Client: What is the target, and where does the binder sit?

Consultant: It is the flagellar motor protein MotB from Burkholderia, possibly just one domain. The binder, a nanobody, sits along an exposed strand and the neighbouring helices. Every structure and outcome here is computed, and no binder has been made or assayed.

Client: These are the starting sequences, each numbered sequentially rather than by an antibody scheme.

Target: MMATIGRTIAASVPGAYVQVVGYTDNVPAGAISRGNNQALSEARAREVARIFAAAGVPMQNISATGQGDADPLADNGTAPGRSRNRRVEVTVSN

Nanobody: QVQLVESGGGLVQAGGSLRLSCAVSGRTGILIGMGWFRQAPGKEREFVAGINLLTGSTYVADSAKGRFTISRDNAKNSVYLQMDSLKPEDTALYYCAASNRIIFYDDGQLIPVSYWGQGTQVTVSS

The predicted pose of the binder on its target:
Amino acid sequence: MMATIGRTIAASVPGAYVQVVGYTDNVPAGAISRGNNQALSEARAREVARIFAAAGVPMQNISATGQGDADPLADNGTAPGRSRNRRVEVTVSN
Amino acid sequence: QVQLVESGGGLVQAGGSLRLSCAVSGRTGILIGMGWFRQAPGKEREFVAGINLLTGSTYVADSAKGRFTISRDNAKNSVYLQMDSLKPEDTALYYCAASNRIIFYDDGQLIPVSYWGQGTQVTVSS
């Protein structure tokens, strides 16, 4: 799915800038790496960016950042809400 | 700014058809999704149909499946909603919506609305 979107951007919107922002829910990533939601969100964003780059989007046109558990879209108190917060947002511009 | 201009609304008898159009103008970068929402008096705005402009995939709400079809005209930078077999409960203000964003979840994806049109009234008489 993501690779198809990346190929379409590269082929159909040459010169587009692609902003990739990763997010987590509010649950810590792990016991040993407690409070690593920033790092997890950054890793999610980088993985999507790698997929887009492999699909042909020029790397200089891709921005990948993480925001940790910031800006929840849904209630972190429920499993469905946490699932909606674990996400990567992609914005395409020229 | 992106400007979305709807047209094609009006009064029609139940069982009839209308074709809504949404023309895109202005500057906001690249649109990756467009669609239609509607709002009846006293109700919340609800999704009707959408199209992913990158993949061509279309989505139609259950209440409209089999009756409404979304399509696009790449040459005119426009999106259409063909509404057939109209019912009085389809009466609403219909809004064009557009998006320059996509959100990936573990279990799917979503194209959230970035821009709204002003709306065109559809009234279906019994």

How do they meet?

Consultant: In the model, binder N100, I102 and F104 in CDR3 pair their backbones with target V92, V90 and V88. Binder D106 and D107 form salt bridges with target R86 and R84, while CDR1 and CDR2 add hydrophobic packing. Each trial is compared with the best design so far, the parent sequence.

Client: The first trial is F104L. The phenylalanine packs against target M2, I5 and V90.

Consultant: It underperforms in silico, and no reliable pose emerges. In this sequence, the smaller leucine may not anchor the loop well enough.

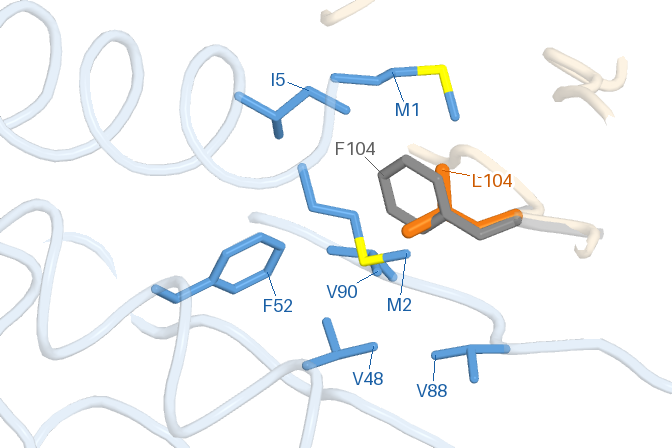
F104L near target M2, I5 and V90, with the old side chain gray, the new one orange and target residues blue. Each close-up shows one of several predicted models, with close polar atoms joined by dashes; some don't hold up in repeat predictions, and the text doesn't count them.

Client: What about F104L with Y105I? The CDR3 tyrosine lies against target R84 and R87.

Consultant: The pair also underperforms in silico, with no dependable pose. Aromatic rings stack well on arginine, but F104L alone already does worse, so the tyrosine's part is unclear.

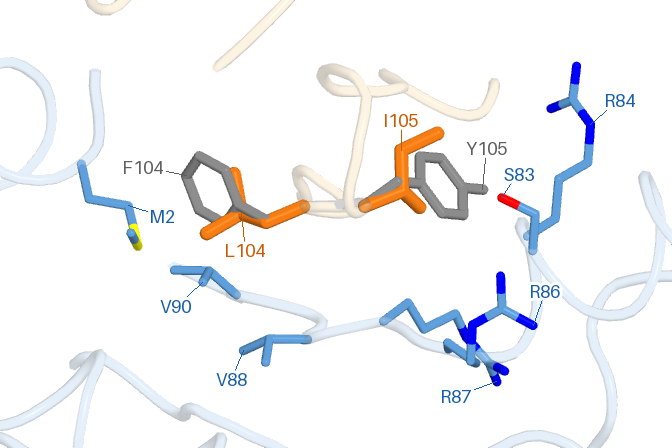
F104L and Y105I near target M2, R84, R87 and V90.

Client: Next are I30D and R101N. I30 in CDR1 rests on target V13, V92, S93 and N94, and R101 in CDR3 on target T91.

Consultant: In silico, this underperforms, and the placement is uncertain. A charge beside the target's valines is plausibly costly, though either mutation could be responsible.

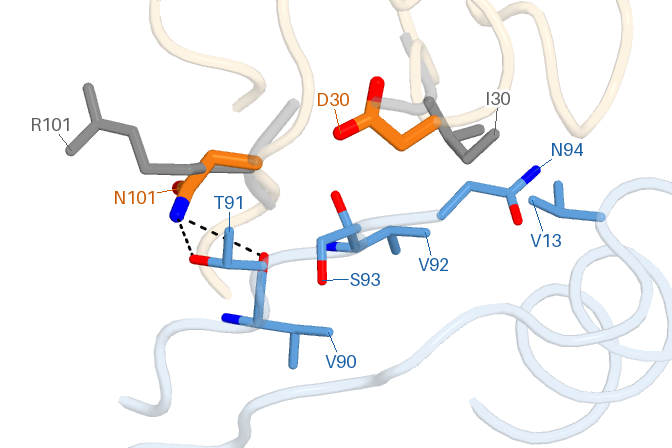
I30D and R101N near target V13, T91 and V92.

Client: And G29S with I103E? G29 in CDR1 grazes target N94, while I103 in CDR3 packs against target R87 and E89.

Consultant: They underperform in silico, leaving no trustworthy pose. Glutamate might attract target R87, but it could also be repelled by E89 and give up hydrophobic packing.

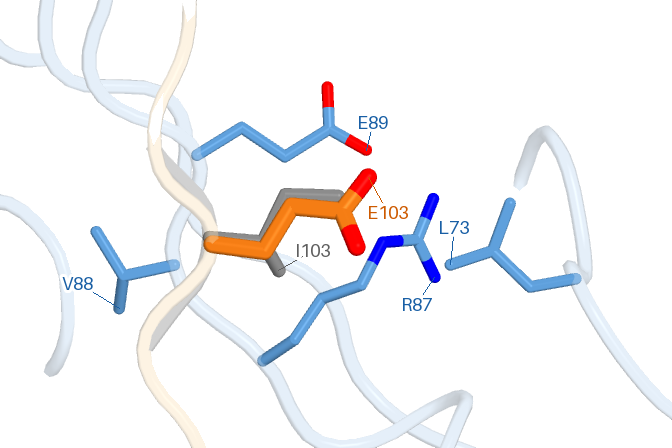
I103E near target R87 and E89.

Client: How about T55V with I102G? T55 in CDR2 brushes target I5, and I102 both packs against and pairs with target V90.

Consultant: The design underperforms by a wide margin in silico and cannot be placed reliably. Flexible glycine may loosen the strand pairing, although the effect of T55V is not separated.

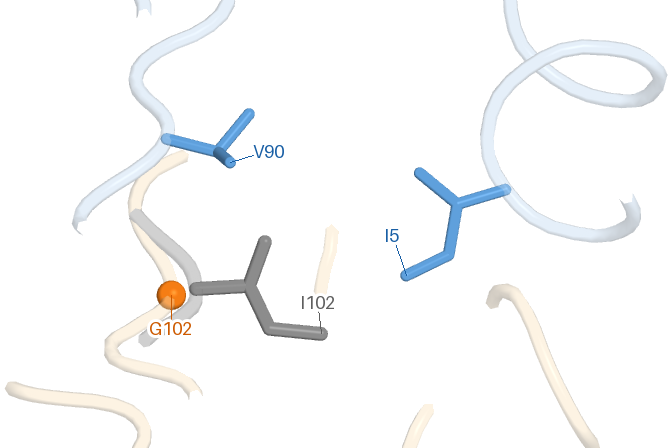
I102G near target I5 and V90.

Client: Take G29L and R101K, at the glycine skimming target N94 and the arginine on target T91.

Consultant: Together they outperform the parent sequence in silico, and both are carried forward. L29 still only skims N94 and K101 still rests on T91, so the contacts don't explain the gain.

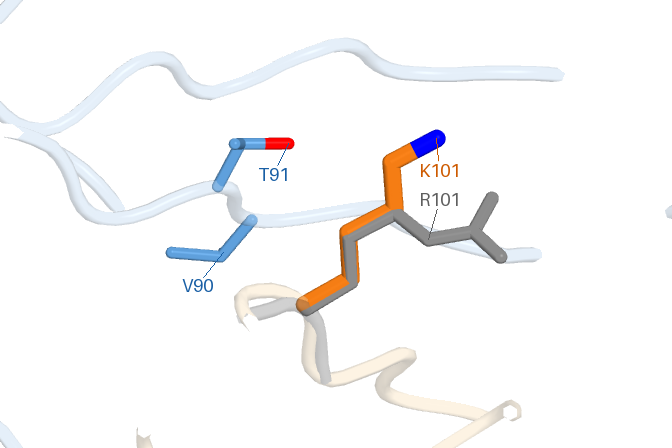
R101K near target V90 and T91.

Client: Now I32F and K101M. I32 in CDR1 touches target V92, and K101 touches target T91.

Consultant: This combination underperforms in silico. F32 reaches target I5 as well as V92, but M101 makes only glancing contacts, and binder I30 shifts from target A16, S93 and N94 toward I9. The bulkier ring may displace CDR1, or the lysine's charge may be missed.

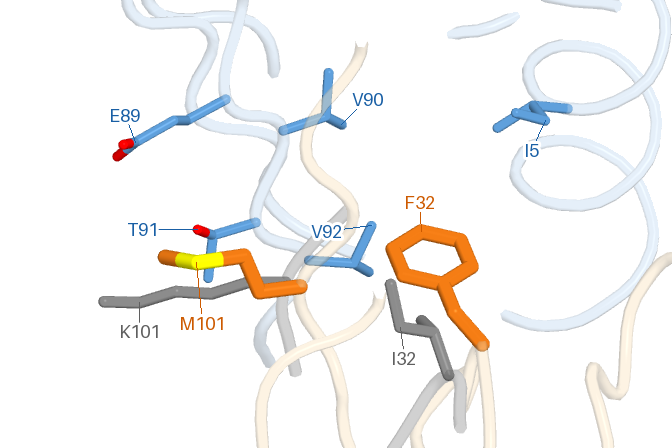
I32F and K101M near target I5, E89, T91 and V92.

Client: What if K101R accompanies F104L? The lysine sits on target T91, the phenylalanine on target M2, I5 and V90.

Consultant: The result underperforms in silico, without a clear pose. It amounts to the first trial plus G29L, so L29 does not appear to compensate for F104L.

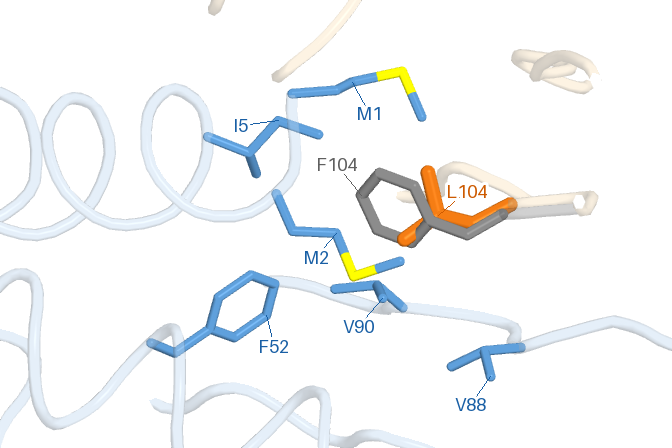
F104L near target M2, I5 and V90.

Client: Then L110E, at a CDR3 leucine with no lasting target contact?

Consultant: That mutation outperforms in silico and joins the parent sequence. E110 forms a salt bridge with target R84, and binder K101 trades its packing on target T91 for a salt bridge with E89. An acid probably suits this arginine-rich surface better than an unpartnered leucine.

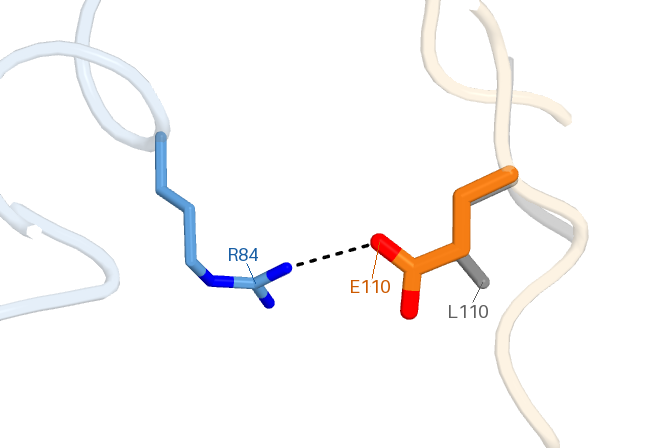
L110E near target R84.

Client: Consider F104L with Q109P. F104 lies against target M2, I5 and V90, and Q109 in CDR3 against target M1.

Consultant: In silico the pair outperforms the parent sequence, so both are kept. L104 packs among target M2, V48, V88 and V90, retaining the backbone bond to V88, while P109 covers target M1 and I5. Binder L54 gains packing and a backbone hydrogen bond at target S12, though binder I102 stops packing on V90.

Proline may stiffen the loop and take over the I5 contact, letting leucine fit. But Q109P is never tried alone, and the earlier F104L trials also lacked E110.

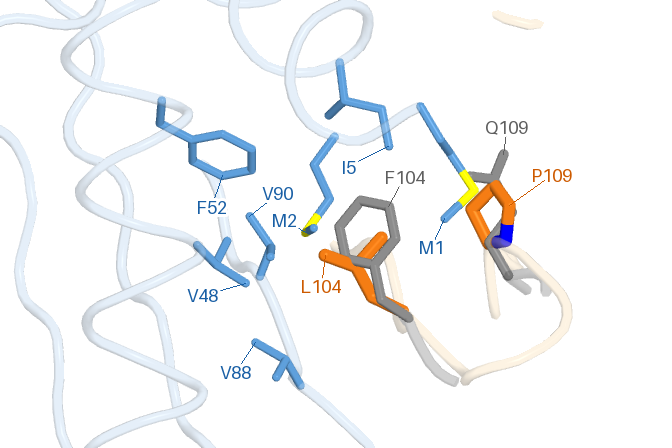
F104L and Q109P near target M1, M2, I5, V48 and V88.

Client: What of M34A and I102L? M34 in CDR1 has no stable target contact, and I102 pairs with the backbone of target V90.

Consultant: They underperform heavily in silico. L102 keeps the pairing and touches target I5, A34 stays out of contact, and binder L54 loses its packing on target S12. Leucine may favor a strand less than beta-branched isoleucine does, or alanine may leave a cavity inside the nanobody.

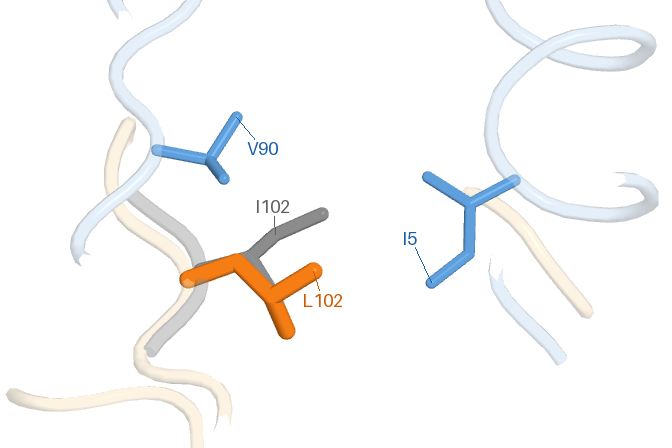
I102L near target I5 and V90.

Client: And T55L alone? The threonine just brushes target T8.

Consultant: It underperforms in silico. L55 reaches target T4, but binder L54 loses both interactions with target S12, and binder L104 its packing on target V88. The larger residue probably nudges the binder away from better contacts.

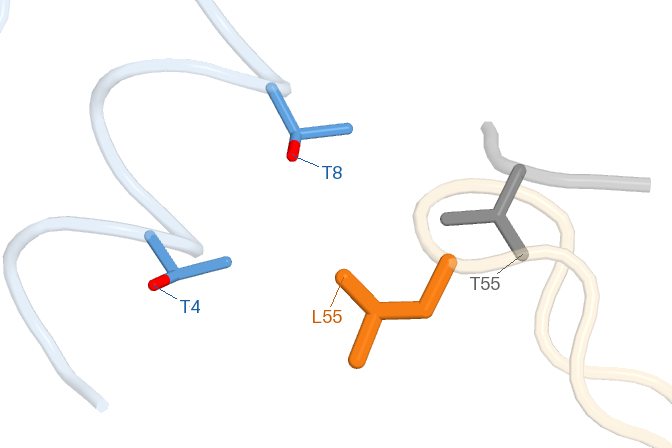
T55L near target T4 and T8.

Client: D106N changes the aspartate that forms a salt bridge with target R86.

Consultant: It performs about the same in silico, and the parent sequence stays. N106 has no persistent contact, so the bridge seems to add little, perhaps because water competes for those charges.

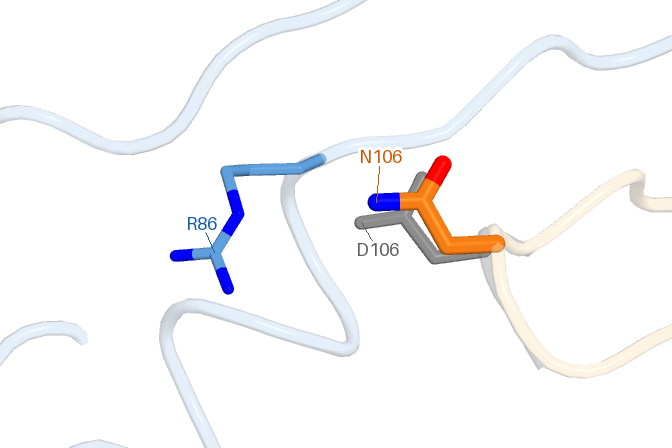
D106N near target R86.

Client: How do I102L and Y105I fare? I102 pairs with target V90, and Y105 lies on target R84 and R87.

Consultant: This design underperforms substantially in silico. L102 again adds target I5, and I105 keeps R87 but loses R84. Binder N100 loses its backbone bond to target V92, while binder I30 and L54 lose packing on target A16 and S12. Both I102L trials fall far behind, which casts suspicion on that mutation without isolating it.

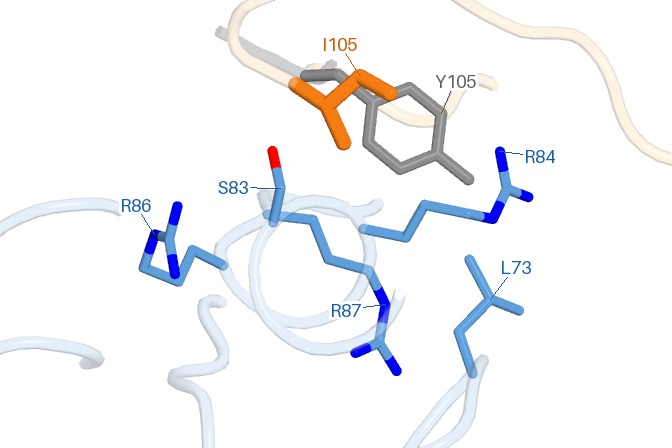
Y105I near target R84 and R87.

Client: Next, M34L with S114T in CDR3. Neither original residue touches the target consistently.

Consultant: The two underperform in silico. The replacements also stay out of contact, yet binder L54 loses its packing on target S12. An indirect change in loop support is possible, but the contacts leave the cause open.

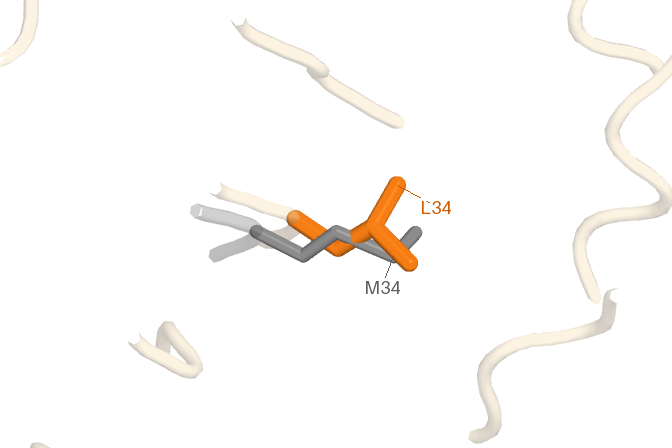
M34L, with no target residue close enough to be drawn.

Client: What about L54A and I103V? L54 in CDR2 packs on target T8, S12 and V13 and hydrogen-bonds to S12; I103 sits on target R87 and E89.

Consultant: In silico they underperform by a large margin. V103 keeps its partners, but A54 packs only on target I5. Binder I30 leaves target S93 and N94, and binder K101 loses its bridge to target E89. Alanine may be too small to hold the pose against the helix, though valine could contribute.

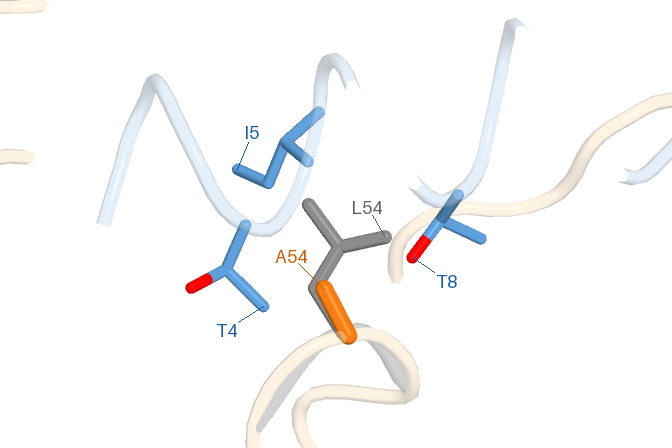
L54A near target T4, I5 and T8, with the old binder laid onto the new pose.

Client: And I103N with L104D? I103 rests on target R87 and E89, and L104 among target M2, V48, V88 and V90.

Consultant: That variant underperforms sharply in silico. N103 barely makes contact, and D104 keeps its backbone bond but packs only on target M2. The binder's links to target S12 and its bridge to E89 disappear too. A charge in that hydrophobic pocket is a likely cost.

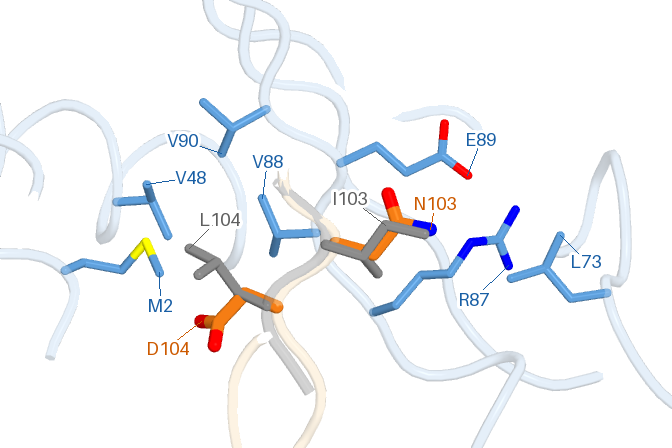
I103N and L104D near target M2, V48, R87, E89 and V90.

Client: Then L54H and K101L? L54 contacts target T8, S12 and V13, and K101 bridges to target E89.

Consultant: These underperform markedly in silico. H54 retains T8 and S12, with a hydrogen bond, but loses V13, and L101 cannot form the bridge. Binder I30 and I32 also lose target A16 and V92, respectively. Reduced hydrophobic packing and the missing charge may both matter.

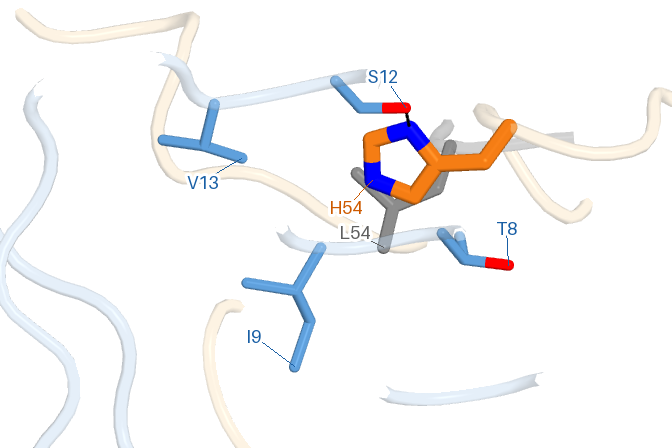
L54H near target T8, S12 and V13.

Client: Which design is best overall?

Consultant: The one carrying G29L, R101K, F104L, Q109P and L110E. It far outperforms the start in silico, with a confidently predicted interface.

Its sequence is: QVQLVESGGGLVQAGGSLRLSCAVSGRTLILIGMGWFRQAPGKEREFVAGINLLTGSTYVADSAKGRFTISRDNAKNSVYLQMDSLKPEDTALYYCAASNKIILYDDGPEIPVSYWGQGTQVTVSS

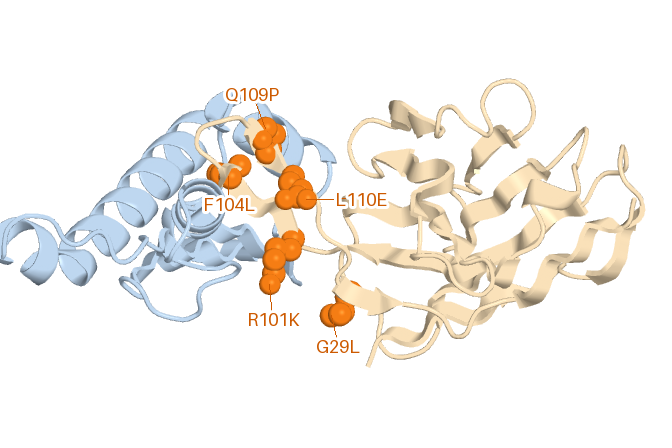
The final complex, with the target pale blue, the binder pale orange and side chains that differ from the start as orange spheres.

Client: So what does this target want from a binder?

Consultant: The predictions favor a CDR3 strand whose positions 100, 102 and 104 pair with target V92, V90 and V88. Along it, they prefer lysine at 101 facing target E89, isoleucine at 102 and 103, and tyrosine at 105 over the target's arginines. The pocket around target M2 and V48 suits a hydrophobic residue at 104, with leucine favored only alongside P109 and E110. Glutamate at 110 helps, although its bridge to target R84 is not a steady contact in the final model. The charge at 106 looks dispensable.

Outside CDR3, they favor hydrophobic I30 and I32 near target V92, and L54 against the helix at target T8 and S12. They discourage polar or charged residues at 30, 103 and 104, shrinking 54, enlarging 55, and replacing M34 or I102, though most of that evidence comes from paired mutations.